Substitutions in a minibinder against a bacterial DUF503 protein

The starting design was a 63-residue minibinder that laid two helices across the strands of its target, a bacterial DUF503 domain-containing protein. All structures and effects on binding described here were computed with a model rather than measured.

Target sequence: MHAAALRVELRIPEARSLKAKRRVLQSVVSELRNRMSLSVAEIDHHDEWQRSTVGVAIVAGGNADLEKRIAAVRRMLSERVDLELLEIVLSHLEDPE

Starting design: NNEEEREKMRKILQRRLKIFLEKKEILEKMKARAGGRLEKHFEFALKIVKKDIAETKEALKKV

Backbone model:
Amino acid sequence: MHAAALRVELRIPEARSLKAKRRVLQSVVSELRNRMSLSVAEIDHHDEWQRSTVGVAIVAGGNADLEKRIAAVRRMLSERVDLELLEIVLSHLEDPE
Amino acid sequence: NNEEEREKMRKILQRRLKIFLEKKEILEKMKARAGGRLEKHFEFALKIVKKDIAETKEALKKV
Repeated sequence: MHAAALRVELRIPEARSLKAKRRVLQSVVSELRNRMSLSVAEIDHHDEWQRSTVGVAIVAGGNADLEKRIAAVRRMLSERVDLELLEIVLSHLEDPE
Repeated sequence: NNEEEREKMRKILQRRLKIFLEKKEILEKMKARAGGRLEKHFEFALKIVKKDIAETKEALKKV
């Protein structure tokens, strides 16, 4: 088994309330969770209108599939017009033999 | 109708919960074998999965 964790740093530049921020985040979380079948949660900046840290956890049977899923997450986030992707910090989680 | 849509949603959420619980188990086993400095990285991944599981369970209560 192969796994990775992503720490995703985001800005939501047009959010003018926590409600506006949550609408954008709920859309992002739903896409990752339902369309891509990934585990996703907001992990920091909960009370900031224009910032969020989102965690993504990926478990895959092979390294190639893991890398494909990581790339798909990067692309989906980069293509959204309603948020700004600041950084992704990737941690590979090795299964020791 | 509403009952049909609710049942479809319930089945979707139950399937997601099963998948996420399986992912949690896999990560816990990997963490137990890894030890050491990778422990914090596994704990981060498990935090994400546990929050997702909790949200899925809350959604099931609404259905």

On the binder's first helix, I26, L27 and M30 covered target M1, A3 and V59. The second helix set F44 and I48 against the strands, H41 and F42 against target L93, and D52 and E55 beside target R33. Each design below made one substitution in the parent sequence, the best binder up to that point.

The first design, I48→Y, replaced an isoleucine that rested on target S39, V40, G55, V56 and A57. It ranked far lower, and the model could not place the binder with confidence. The helix probably lay too close to these small residues to admit a ring.

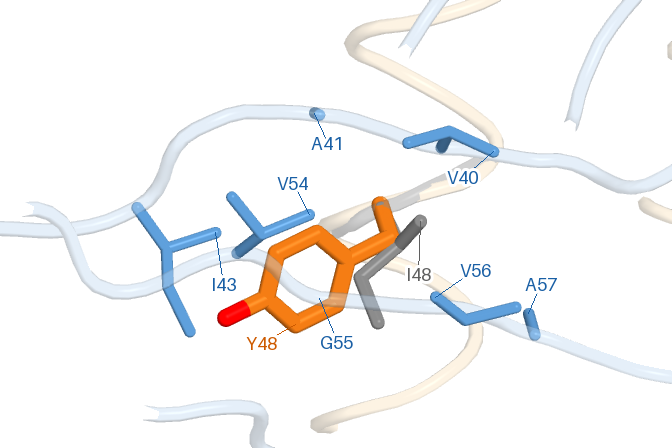
I48→Y laid onto the parent's pose near target V40, G55 and A57, with the old side chain gray, the new one orange and target residues blue. Throughout, dashed lines are the polar contacts of just the one model drawn; the text counts only contacts that most of the models share.

K51→Y changed a lysine that touched target A41 and hydrogen-bonded to the backbone of E42. Computed binding went down. Tyrosine kept the A41 contact without the hydrogen bond, though the cost may have come mainly from fitting a rigid, bulky ring there.

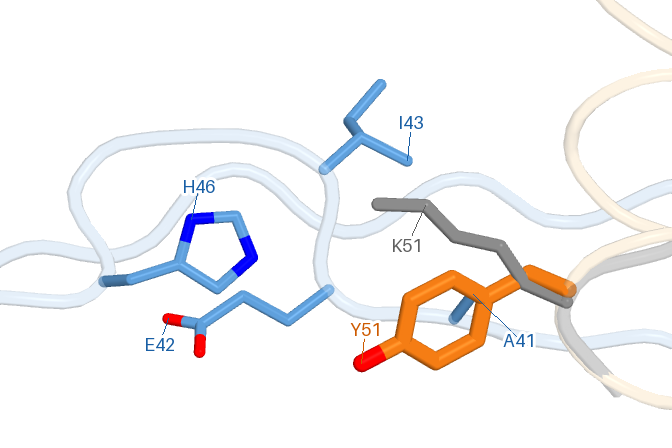
K51→Y beside target A41, E42, I43 and H46.

H41→Y altered a histidine lying against target S91 and L93. This design came out behind in the prediction. Tyrosine met the same two residues, so the contacts did not explain the loss.

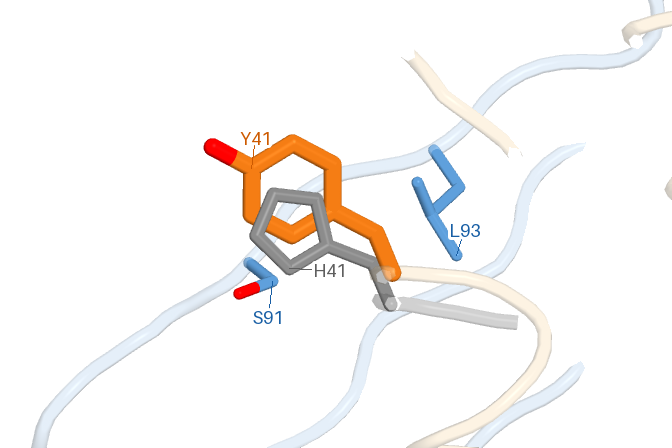
H41→Y with target S91 and L93.

E55→D shortened a glutamate that formed a salt bridge with target R33. It ranked lower. Aspartate kept the bridge, but binder K51 lost its hydrogen bond to target E42, suggesting that the helix shifted to let the shorter acid reach.

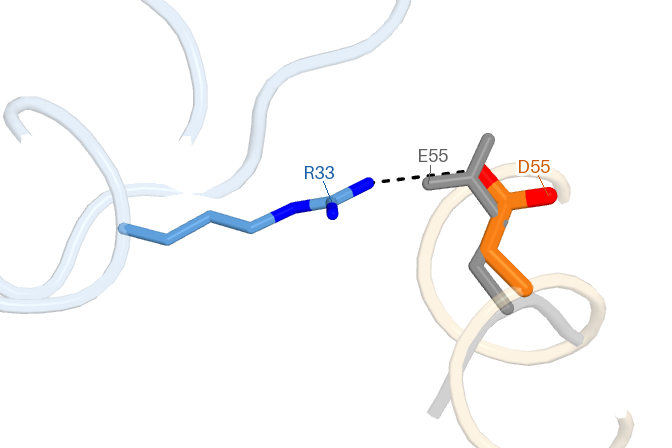
E55→D next to target R33.

In L27→Y, the residue replaced was a first-helix leucine in contact with target V59. Computed binding dropped sharply, and no reliable arrangement of the complex emerged. A larger side chain with a polar tip was probably a poor fit for this nonpolar patch.

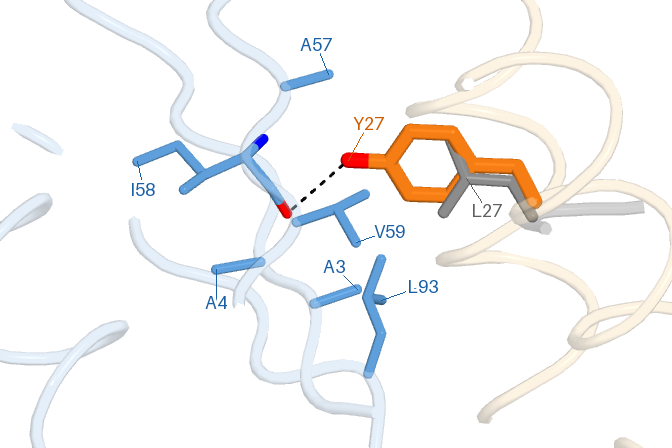
L27→Y among target A3, A57, V59 and L93.

E55→Y put an aromatic residue in place of the glutamate paired with target R33. The prediction placed it behind the parent sequence. The ring lay against R33 with no salt bridge, while binder M30 lost target M1 and binder K51 lost its bond to E42. Packing apparently could not stand in for the charge pair.

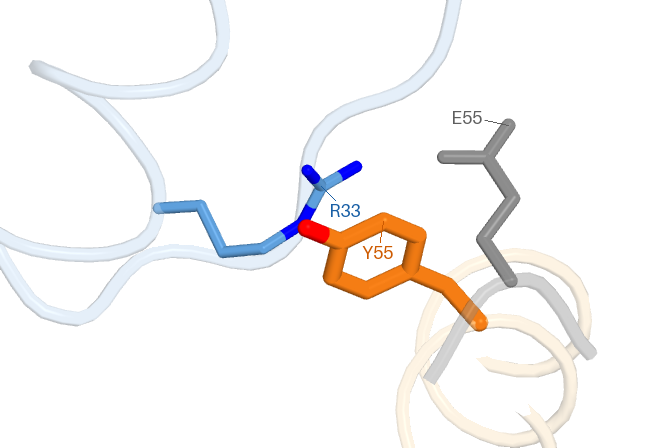
E55→Y with target R33.

D52→I exchanged an aspartate that touched target R33, formed a salt bridge with it and hydrogen-bonded to the backbone of V40. The design ranked lower. Isoleucine sat against S39 and V40 but made neither polar interaction, possibly leaving a covered backbone group without a partner.

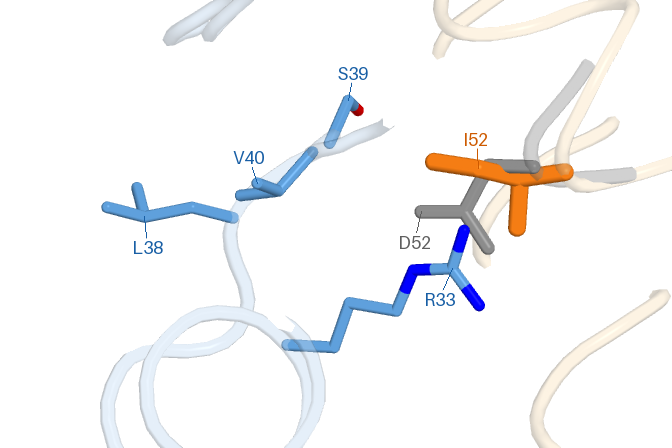
D52→I near target R33, S39 and V40.

K51→T shortened the lysine that contacted target A41 and the E42 backbone. Computed binding was about unchanged, and the starting design remained the parent sequence. Threonine held only A41, and binder F20 picked up target S39. The lysine's hydrogen bond seemed to be worth little.

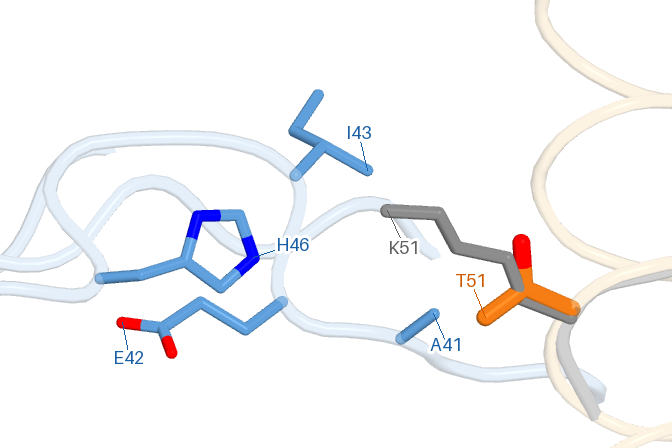
K51→T beside target A41, E42 and H46.

D52→T returned to the aspartate bonded to target R33 and the V40 backbone. It came out ahead in the prediction and became the parent sequence. Threonine gave up the salt bridge but kept the backbone hydrogen bond and nestled against R33 and S39. Binder R16 also moved away from the like-charged target R33 and onto N34. A small hydroxyl side chain may have satisfied the backbone without the cost of burying a charge.

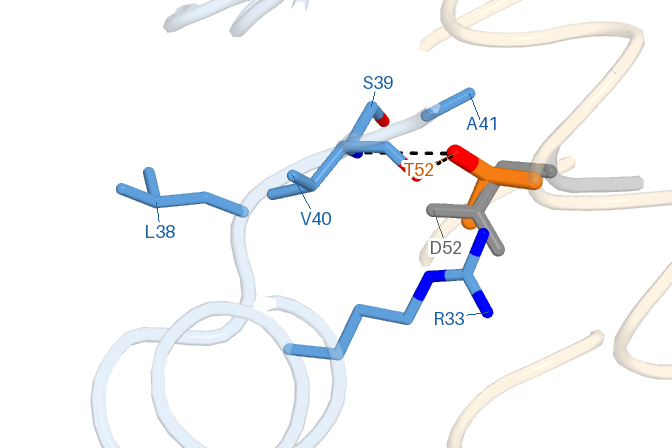
D52→T with target R33, S39 and V40.

K23→T replaced a first-helix lysine that hydrogen-bonded to the backbone of target S37. Computed binding went up, and T23 was carried forward with T52. Threonine leaned on V59 instead, a compact nonpolar contact that was plausibly worth more than a bond from a long, flexible chain.

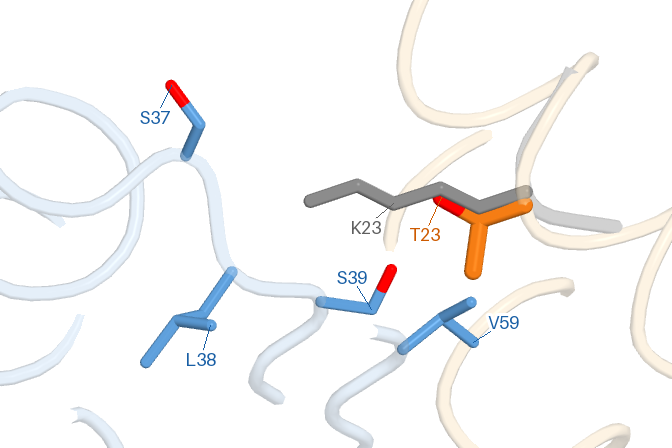
K23→T near target S37, S39 and V59.

T52→D restored aspartate where threonine had been touching target R33 and S39 and bonding to the V40 backbone. The design ranked far lower. The backbone bond survived and the salt bridge returned, but binder R16 again sat close to target R33. That repulsion, or the cost of stripping water from the acid, may have outweighed the bridge.

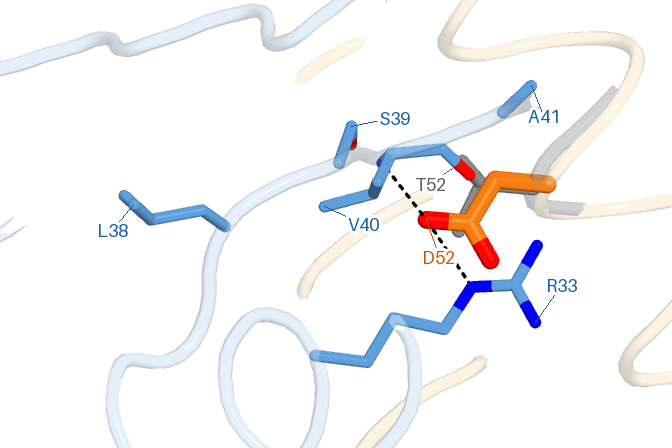
T52→D beside target R33, S39 and V40.

A45→F enlarged a second-helix alanine that only grazed target A5, A57 and L93. It fell far behind in the prediction. Phenylalanine reached A3, A4, A5, S91 and L93, but binder M30 lost target A3 and binder H41 lost S91. The ring likely made its contacts by crowding out its neighbours.

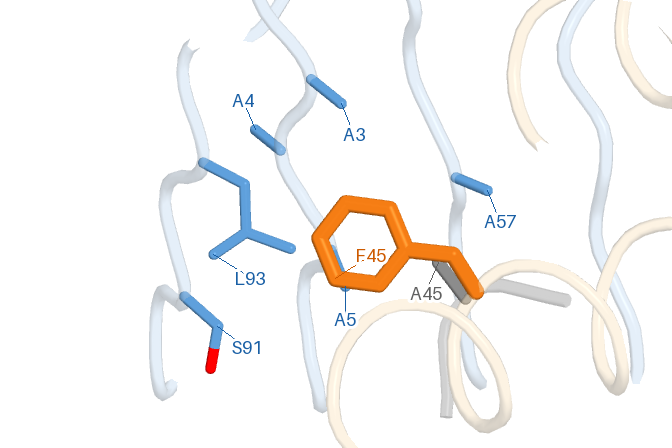
A45→F among target A3, A5, S91 and L93.

E55→R reversed the charge of the glutamate that lay against target R33 in a salt bridge. Computed binding went down steeply, leaving the binder's placement uncertain. Repulsion between the two arginines was the likely cause.

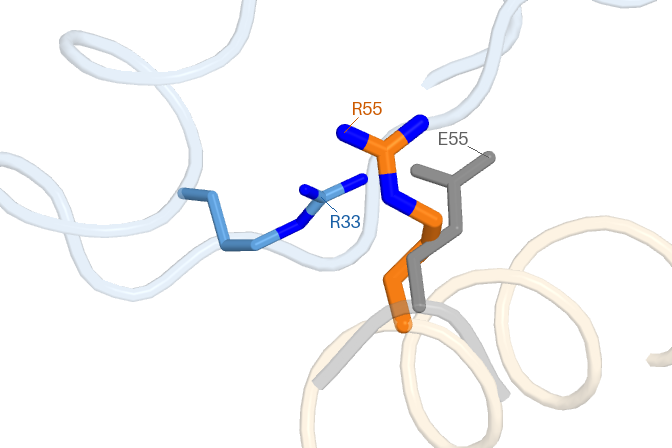
E55→R next to target R33.

R16→N changed a first-helix arginine that touched target N34 and hydrogen-bonded to it. This design ranked higher, and N16 joined the parent sequence. Asparagine kept the hydrogen bond, and binder F20 settled onto target S39. A short, neutral amide probably suited a site so near the positive target R33.

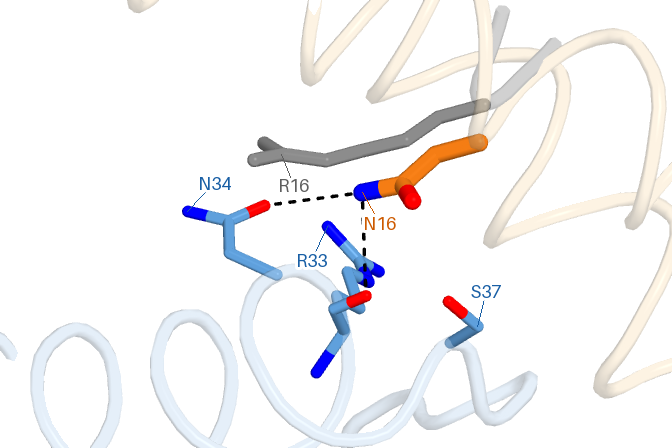
R16→N with target R33, N34 and S37.

T52→Q lengthened the residue that fitted against target R33, S39 and the V40 backbone. It ranked far below the parent sequence, with no dependable model of the complex. Although also neutral and polar, glutamine was presumably too long for the space.

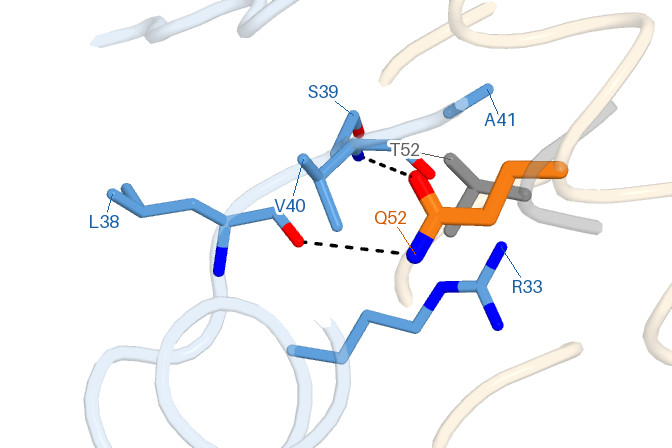
T52→Q near target R33, S39 and V40.

I48→L moved the branch point of the isoleucine seated on target S39, V40 and G55 through A57. Computed binding declined. Leucine kept G55 through A57 but traded S39 and V40 for A41, while binder F20 lost target S39 and binder K51 lost its bond to E42. Shape appeared to matter here even at equal size.

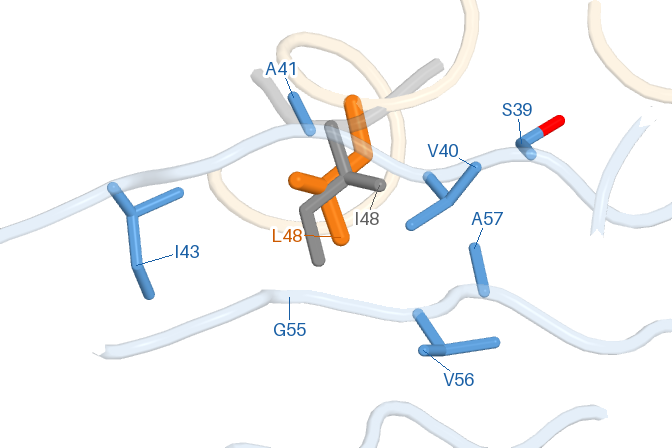
I48→L among target S39, V40, A41, G55 and A57.

F42→Y added a hydroxyl to the phenylalanine resting on target L93. The two designs ranked about level, so F42 stayed. Tyrosine retained L93 and hydrogen-bonded to the backbone of E94, a bond that perhaps only replaced one with water.

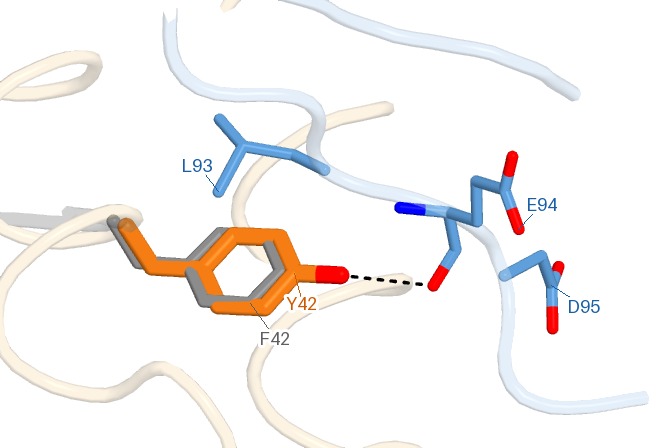
F42→Y with target L93, E94 and D95.

K51→L replaced a lysine that by now touched target A41 and hydrogen-bonded to both H46 and the E42 backbone. The prediction hardly moved, and K51 was retained. Leucine kept just A41, again suggesting that the hydrogen bonds were dispensable, although binder R33 also gained a salt bridge with target D95.

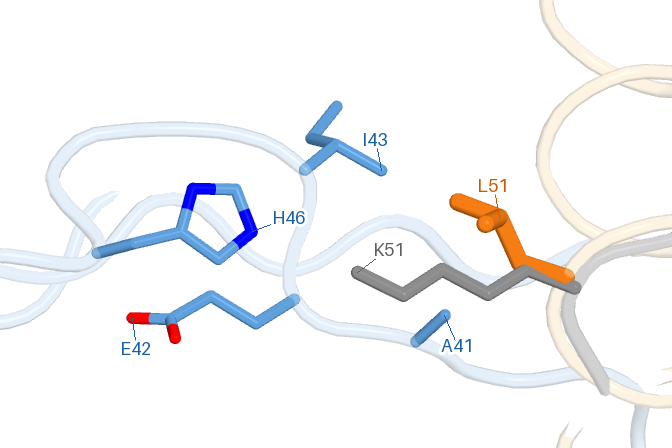
K51→L beside target A41, E42 and H46.

N16→T swapped out the asparagine hydrogen-bonded to target N34. Computed binding stayed about the same, and the parent sequence kept N16. Threonine only brushed R33, N34 and S37, so the earlier gain here probably owed more to removing arginine than to asparagine's bond.

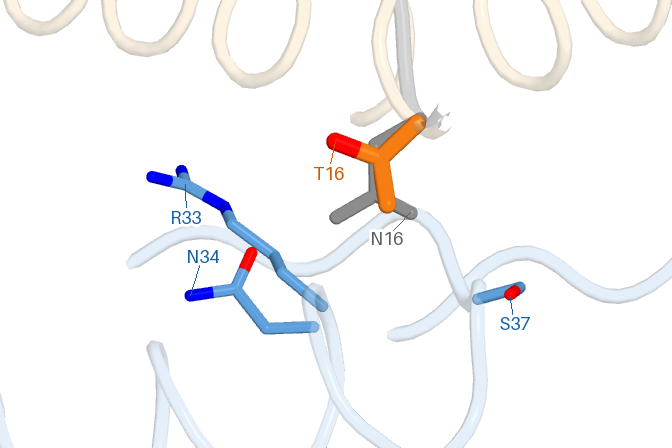
N16→T near target R33, N34 and S37.

The best design combined R16→N, K23→T and D52→T. It ranked far higher than the start, and its interface was predicted with confidence.

Final design: NNEEEREKMRKILQRNLKIFLETKEILEKMKARAGGRLEKHFEFALKIVKKTIAETKEALKKV

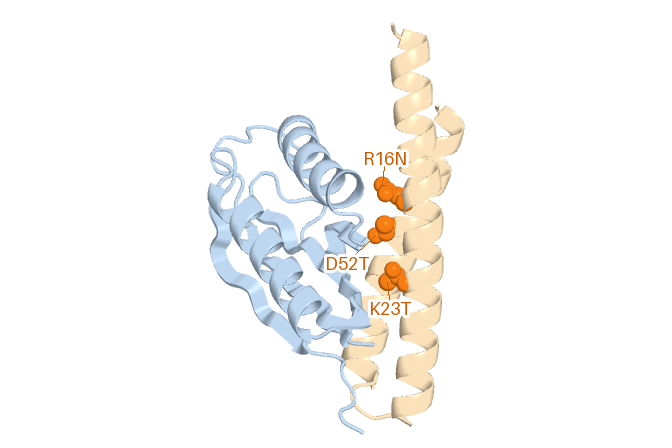
The final complex, with the target pale blue, the binder pale orange and binder N16, T23 and T52 as orange spheres.

Against this target, the predictions favored a closely fitted nonpolar core, with isoleucine at binder position 48 over the strands, leucine at 27 against target V59 and a small residue at 45. Aromatic rings at any of the three were heavily penalized. Binder I26, M30 and F44 extended this surface but were not varied. Beside target L93, histidine was preferred to tyrosine at position 41, while 42 accepted phenylalanine or tyrosine.

Around target R33, the predictions favored glutamate at binder position 55 for the salt bridge, threonine at 52 for the bond to the target's V40 backbone, and a short, neutral residue at 16. Threonine was preferred to lysine at 23, and 51 tolerated lysine, threonine or leucine but fared worse with tyrosine. The predictions argued against positive charge near target R33, a long, acidic or purely nonpolar side chain at 52, and extra bulk where the helices already lay close to the strands.